Client: The target is a bacterial IrrE N-terminal-like domain-containing protein, and the design is a 74-residue minibinder.

Target sequence: MTVKTVKKVDTQYATSMSRIEYYLHCRFRVPVIYGEGEESGLYHDNHQISSEDFITINSKQDKESQLHALLHEAGHVILREDGEIHRARFPKVDHNRPTVGHRVDTLREEVMAWELGKSMAKDLHIEIHAEKWHNQRSRALMKYIKWASDPKEYKA

Starting design: MSKPMSFGVMALALEHELNQLPEEIKREGQALIAESGTKDKKEKARIYADFFKAQGVESRRANFVIRKFEKKTQ

Computed backbone of the complex, before any changes:
């Protein structure tokens, strides 16, 4: 793979991530921050998405993995567009102890965020390599499954 | 991953916002952090938020930090 070919591939992912960032900015005013050593996530204060919320994406991973992570976090934003609906779907997700209900609701939100992220890619005409998407999603969900089964042994 | 907001993570967000500002303002904010000598993310977030307010820079995250700090003093 040449230096020119590498730049073309990275440009395609960067363009796709910019489309997602633009959508999130225009609809939700949620910025995306790329940072080394930060776990990818949506930082929020309430069930309802709000204008101080933001997404972080771990930039230490390759661009394709960053794109997938961004789609997943955007899925969380979509889920929180209507805070009353989010509260009804995941009533225990904001609890501060790893009760069975909290763990189950957390896992359920993660699953739905991956599904909405995939739908967003389709809606924005972003091409996804199915096997790589599946593998990244599976690895991410397995961390939550392990944590949900044994929160003393595993961290989500 | 969905995580609750904290002062520490706000420092990351405010640093990002500073880096999007004109170079003169960016350097001034970076100098304030360097002069403080702090490694405490909570203190960094407060310094950034106060700086944005002093510069007249609109920032919803800076406002959030200020509000949360004021609630702790009640």
């Amino acid at each position: 793979m040449t230096v020119k070919t590498v730049k073309k591939v990275d440009t395609q992912y960067a363009t796709s991530m910019s489309r997602i960032e633009y959508y999130l900015h225009c609809r939700f005013r949620v910025p995306v921050i790329y940072g080394e050593g930060e776990e990818s996530g949506l930082y929020h204060d309430n069930h309802q998405i709000s204008s101080e919320d933001f997404i972080t994406i771990n930039s230490k991973q390759d661009k394709e993995s960053q794109l997938h992570a961004l789609l997943h976090e955007a899925g969380h934003v979509i889920l929180r567009e209507d805070g009353e609906i989010h509260r009804a779907r995941f009533p225990k997700v904001d609890h501060n102890r790893p009760t069975v209900g909290h763990r189950v609701d957390t896992l359920r939100e993660e699953v739905m965020a991956w599904e909405l992220g995939k739908s967003m890619a389709k809606d924005l005409h972003i091409e996804i390599h199915a096997e790589k998407w599946h593998n990244q999603r599976s690895r991410a969900l397995m961390k939550y499954i392990k944590w949900a089964s044994d929160p003393k042994e595993y961290k989500a | 991953m969905s995580k609750p907001m904290s002062f520490g993570v706000m420092a990351l967000a405010l640093e990002h916002e500073l880096n999007q500002l004109p170079e003169e303002i960016k350097r001034e904010g970076q100098a304030l952090i360097a002069e403080s000598g702090t490694k405490d993310k909570k203190e960094k977030a407060r310094i950034y938020a106060d700086f944005f307010k002093a510069q007249g820079v609109e920032s919803r995250r800076a406002n959030f930090v200020i509000r949360k700090f004021e609630k702790k003093t009640q």

How does it sit?

Consultant: All structures and outcomes here are computed, not measured. The binder's opening loop pairs backbones with target Leu42 and His44. Its first helix lies across target Ile33, Glu38, Tyr43 and Phe54, and its fourth meets Pro31, Asp45, Ser51 and Glu52.

Client: Binder Val9, in the first helix, rests against target Tyr43 and Phe54. Does Val9Leu make the binder less sticky?

Consultant: Yes, far less sticky by prediction, with no reliable pose. The longer leucine may not fit against those rings.

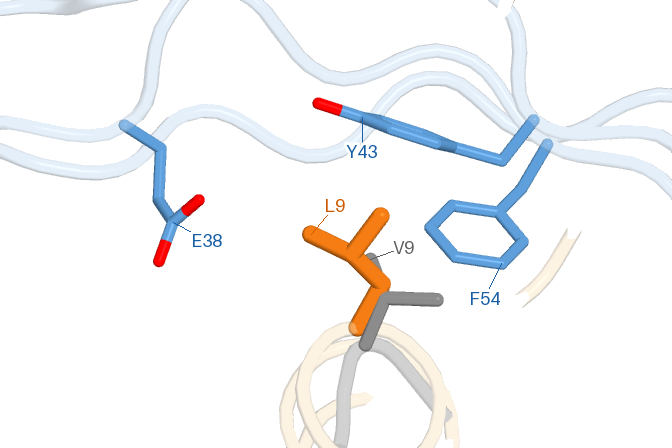
Val9Leu near target Glu38, Tyr43 and Phe54, with the old side chain gray, the new orange and target residues blue. Only one of the repeated predictions is pictured each time, with dashes for its possible hydrogen bonds; the description keeps to bonds found in a majority of the models.

Client: Which way does Val9Tyr+His16Trp shift affinity? Besides Val9's aromatic contacts, this involves binder His16, which lies on target Ile33.

Consultant: Downward; predicted affinity drops, and the pose is uncertain. Crowding at position 9 is plausible, though either mutation could be responsible.

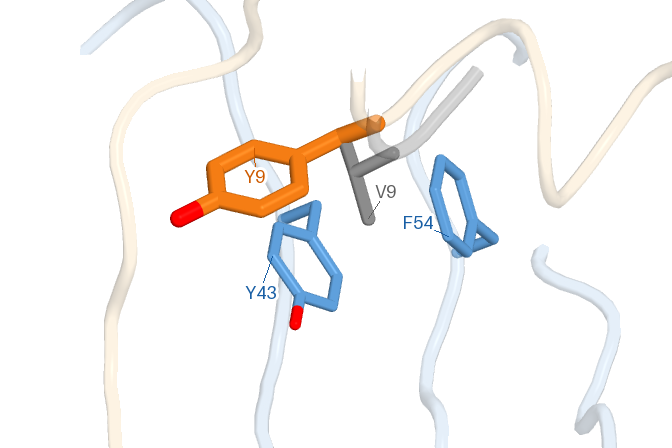
Val9Tyr beside target Tyr43 and Phe54.

Client: How does Pro4Gln+Val9Tyr compare with the best design so far? Binder Pro4 only grazes target Tyr43 and His44, while Val9 packs on Tyr43 and Phe54.

Consultant: It is predicted to fall short, again without a dependable pose. Every enlargement of Val9 has fared worse, suggesting a tight space.

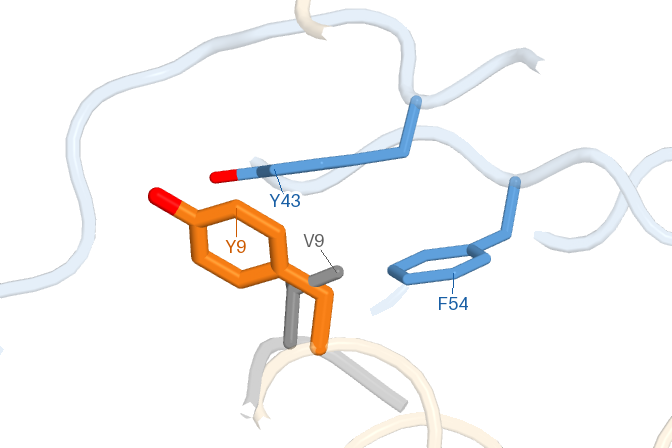
Val9Tyr with target Tyr43 and Phe54.

Client: Binder Phe64, in the fourth helix, lies against target Asp45 and Glu52. Would Phe64Trp help or hurt?

Consultant: Help, greatly, in the predictions. Trp64 keeps the Glu52 contact and hydrogen-bonds to Asp45, while binder Arg67 gains a salt bridge to Glu52. Tryptophan's ring NH, which phenylalanine lacks, probably suits this acidic patch. This becomes the best design so far.

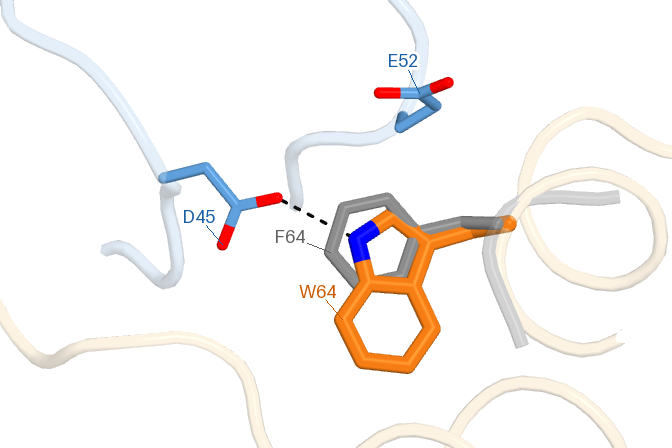
Phe64Trp beside target Asp45 and Glu52.

Client: Binder Met10 touches target Phe54. Binder Arg61 packs on Pro31, Glu52 and Phe54 and hydrogen-bonds to the backbone of Ser51 and Glu52. Is Met10His+Arg61His less sticky?

Consultant: Yes, it is predicted to be much less sticky, and no trustworthy pose emerges. Histidine may lack arginine's reach or methionine's greasy flexibility; the effects cannot be separated.

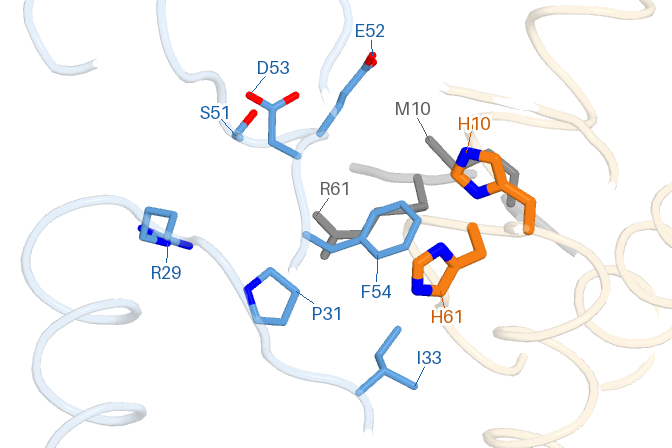
Met10His+Arg61His near target Pro31, Ser51, Glu52 and Phe54.

Client: Binder Ser2 now hydrogen-bonds to target His76, and binder Arg60 bonds to Ser51 and leans on Glu52. Where does Ser2Glu+Arg60Thr move affinity?

Consultant: Downward, by prediction. Glu2 keeps the His76 bond and forms a salt bridge with target Arg80, but approaches the like-charged Glu109. Thr60 bonds to Ser51's backbone. Repulsion at position 2, or lost positive charge near Glu52, may outweigh the new bridge.

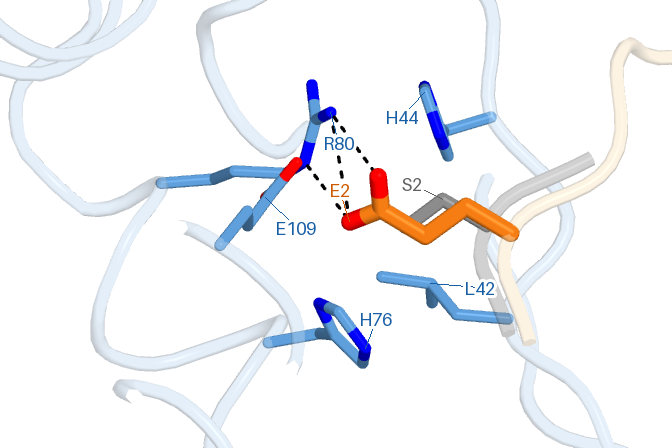
Ser2Glu among target His44, His76, Arg80 and Glu109.

Client: Neither binder Glu15, in the first helix, nor Asn63, in the fourth, steadily touches the target. How does Glu15Lys+Asn63Gln compare?

Consultant: It is predicted to outperform the best design so far by a wide margin, and replaces it. Neither new residue makes steady contact, but the pose shifts. Binder Ser6 and Val9 gain contacts with target Glu38, and Lys3 bonds to Ser40's backbone, while the backbone bonds to Leu42 and Glu73 disappear. Added positive charge may suit this acidic face, but the contacts don't establish that or credit either mutation.

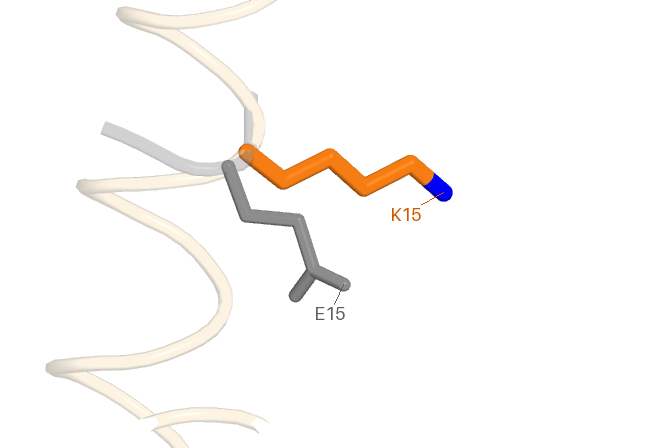
Glu15Lys, with no target residue close enough to draw.

Client: Binder Leu12 sits against target Gly35 and Glu38. Would Leu12Met help or hurt?

Consultant: Neither, really, as modelled. Met12 also reaches target Ile33 and Thr56, but binder Lys3 loses Ser40 and Tyr43, perhaps cancelling the gain. Leucine stays.

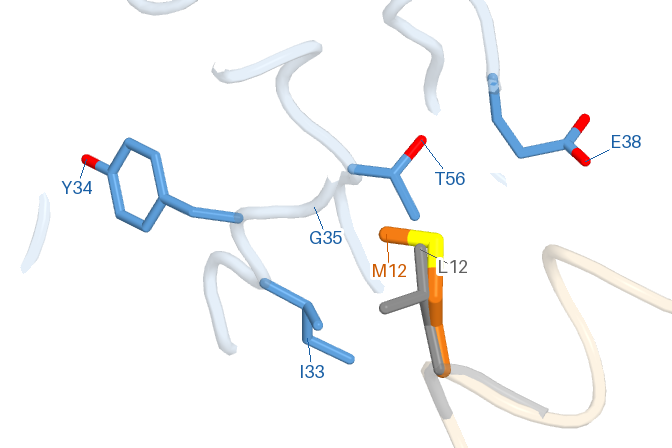
Leu12Met near target Ile33, Gly35, Glu38 and Thr56.

Client: Binder Pro4 brushes target Tyr43. Binder Arg61 now bonds to the backbone of Arg29, Ser51, Glu52 and Asp53. Does Pro4Ser+Arg61Trp reduce stickiness?

Consultant: Yes, predicted stickiness falls sharply. Ser4 remains marginal. Trp61 packs on target Pro31, Ile33, Glu52 and Phe54, but keeps only the Glu52 backbone bond. The pose shifts, and binder Ser6 and Val9 leave Glu38. Losing arginine's spread of hydrogen-bond donors is the likeliest cause, though it isn't isolated.

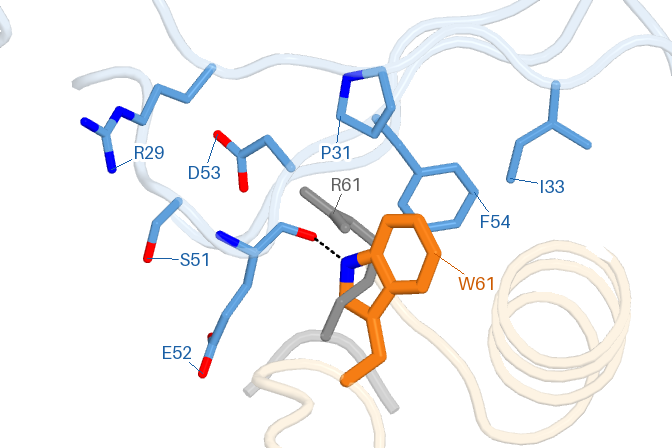
Arg61Trp near target Arg29, Pro31, Ser51, Glu52, Asp53 and Phe54.

Client: Binder Gly8 hardly meets target Glu38. Which way does Gly8Gln push affinity?

Consultant: Neither way; expected affinity is about unchanged. Gln8 bonds to target Glu36's backbone and packs on Glu38, but binder Leu12 loses Glu38 and Arg60 loses its Glu52 salt bridge. It looks like an even trade, so glycine stays.

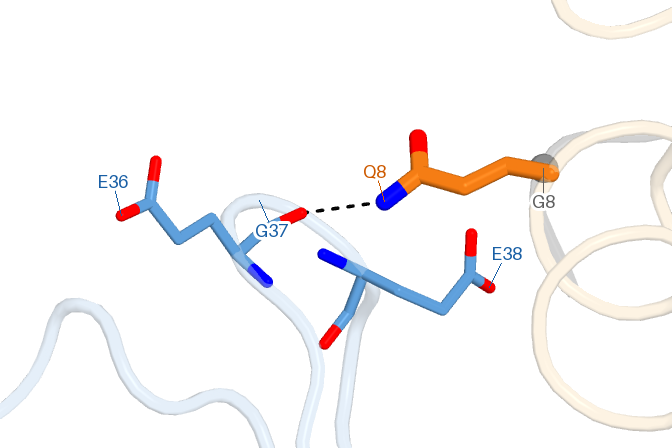
Gly8Gln beside target Glu36, Gly37 and Glu38.

Client: Binder Ser6 hydrogen-bonds to target Glu38, while binder Thr73 has no lasting contact. How does Ser6Thr+Thr73Val measure up?

Consultant: It closely matches the best design so far in predicted affinity and isn't kept. Threonine's hydroxyl preserves the Glu38 bond, which probably explains the tie. Val73 stays clear, and binder Arg60 loses its Ser51 bond.

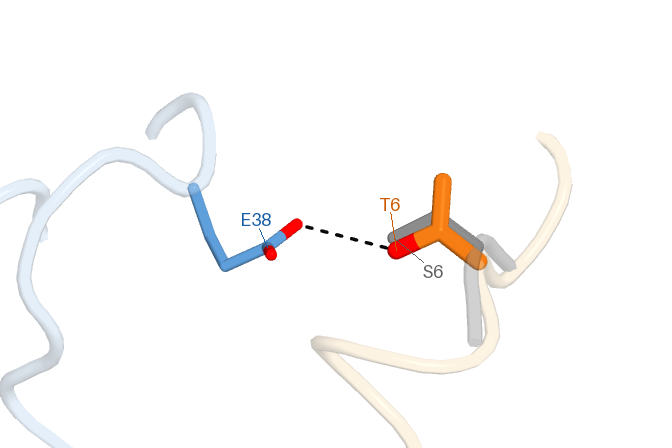
Ser6Thr beside target Glu38.

Client: Binder Leu32, in the second helix, has no steady target contact. Would Leu32Ala help or hurt?

Consultant: Neither, the predictions say. Alanine also stays off the interface, presumably why little changes. Leucine remains.

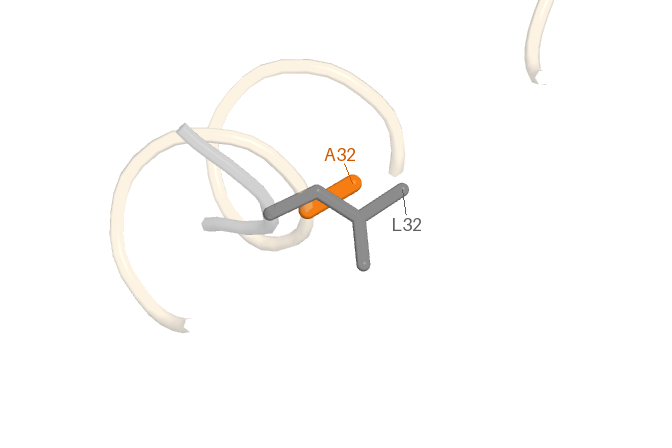
Leu32Ala, with no target residue near enough to show.

Client: Binder His16 rests on target Pro31 and Ile33, and binder Arg60 bonds to Ser51 and bridges to Glu52. Is His16Tyr+Arg60Gln less sticky?

Consultant: No, about equally sticky by prediction, and it isn't adopted. Tyr16 covers the same residues, Gln60 only skims its partners, and binder Val65 gains target Phe54. Arg60's bonds appear dispensable, at least in this combination.

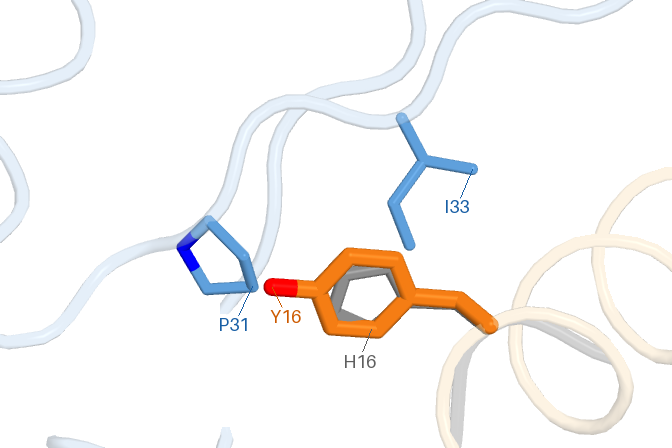
His16Tyr against target Pro31 and Ile33.

Client: What direction does affinity take with Gly8His+Leu12His? Binder Gly8 skims target Glu38, and Leu12 packs on Gly35 and Glu38.

Consultant: Downward; computed affinity drops. His8 makes the contacts Gln8 made, but His12 retains only Gly35, and binder Arg60 loses its Ser51 bond. Since glutamine at 8 and methionine at 12 are tolerated, I suspect position 12 prefers a flexible nonpolar chain, though His8 could contribute.

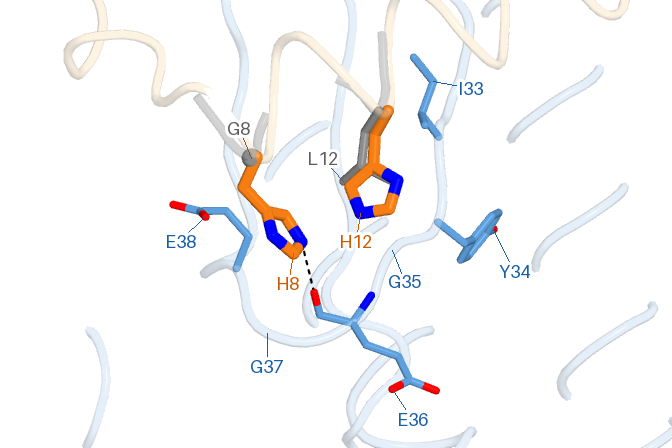
Gly8His+Leu12His along target Ile33 through Glu38.

Client: Binder Ser2 now packs on target His44 and bonds to its backbone, while binder Met5 lies on Tyr43 and Phe54. How does Ser2Tyr+Met5Trp compare?

Consultant: It falls far short in predicted affinity. Tyr2 keeps the packing without the bond, Trp5 adds target Glu52, and binder Lys3 loses Ser40. Either bulky ring might strain the loop, despite added contacts.

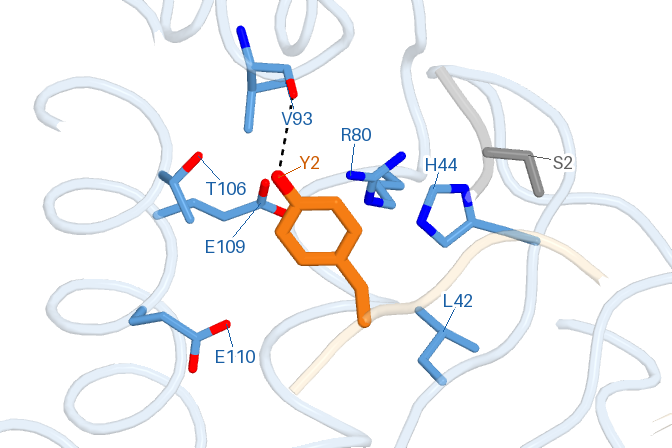
Ser2Tyr near target His44, Arg80 and Val93, with the old binder overlaid on the new pose.

Client: Would His16Tyr alone help or hurt, where the histidine contacts target Pro31 and Ile33?

Consultant: Neither, as computed. Tyrosine keeps both contacts, so either ring seems adequate on this nonpolar patch. Binder Met1 gains target Thr106, while Lys3 loses Ser40 and Tyr43. Histidine stays.

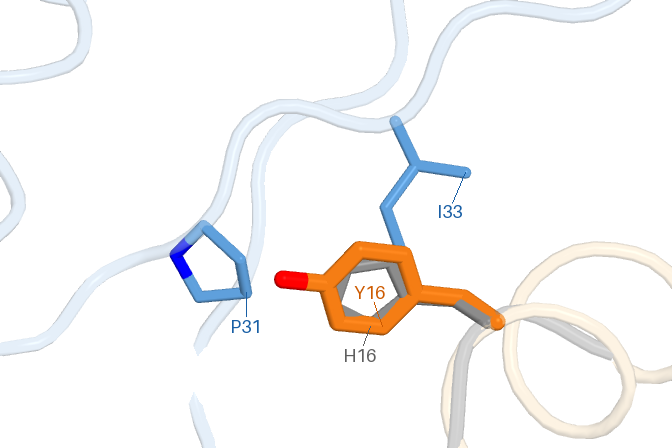
His16Tyr beside target Pro31 and Ile33.

Client: Binder Pro4 makes only glancing contact with target Tyr43. Does Pro4Val make it less sticky?

Consultant: No, predicted stickiness is similar, so proline stays. Valine is just as peripheral, and binder Met1's new contacts with target Thr106, Tyr144 and Ala156 bring no evident benefit.

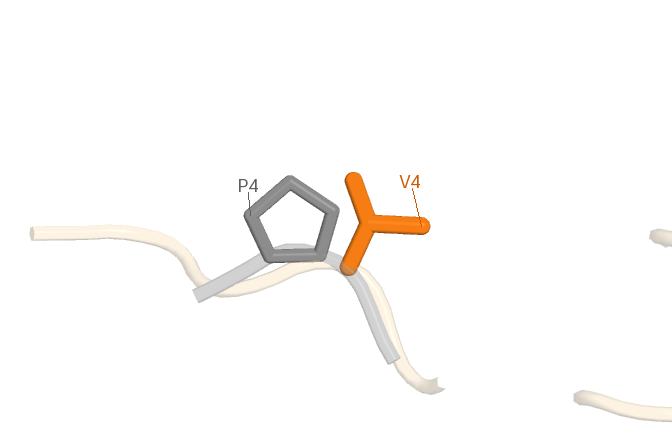
Pro4Val, with no target residue within drawing range.

Client: Which way does Ser2Tyr alone move affinity, given serine's packing and backbone bond at target His44?

Consultant: Neither way, by prediction, and it isn't kept. Tyr2 packs on His44 and Val93 without that bond, and binder Lys3 again loses Ser40. This points to Met5Trp, alone or combined with Tyr2, as the cause of the earlier large drop.

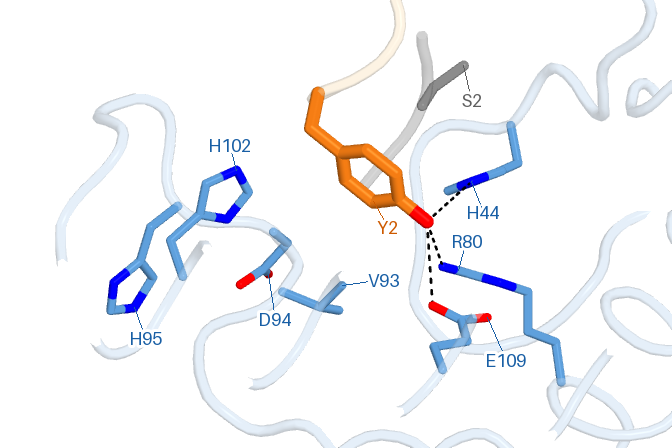
Ser2Tyr near target His44, Val93 and His95, with the old binder laid over the new pose.

Client: Which design is best overall?

Consultant: The one carrying Glu15Lys+Asn63Gln+Phe64Trp. It is predicted to bind far better than the start, with a confidently modelled interface.

Final sequence: MSKPMSFGVMALALKHELNQLPEEIKREGQALIAESGTKDKKEKARIYADFFKAQGVESRRAQWVIRKFEKKTQ

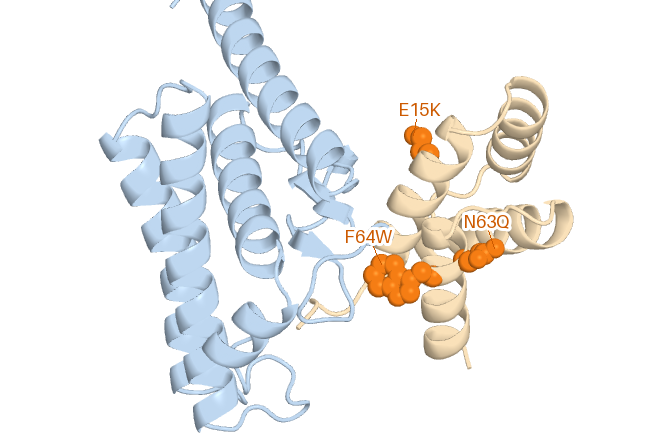
The final complex, with the target pale blue, the binder pale orange and the mutated side chains as orange spheres.

Client: What does this target want from a binder?

Consultant: The predictions favor snug nonpolar packing on target Tyr43 and Phe54, supplied by binder Met5 and Val9, with Ala13 also on Phe54. Beside these, they favor leucine or methionine at binder position 12, histidine or tyrosine at 16, and a hydroxyl at 6 facing target Glu38.

On the fourth helix, they favor tryptophan at 64, which packs broadly and bonds to target Asp45, and apparently arginine at 61, donating hydrogen bonds to the target backbone. Positive charge seems welcome: binder Lys41, Arg60 and Lys68 pair with target Glu38, Glu52 and Asp45, respectively. Lys15 and Gln63 are favored together, though neither makes steady contact.

The clearest thing to avoid is enlarging Val9. Evidence from paired mutations also argues against replacing Arg61, tryptophan at 5, histidine at 12 and an acid near target Glu109. Extra contacts at the edges do not by themselves improve predicted binding.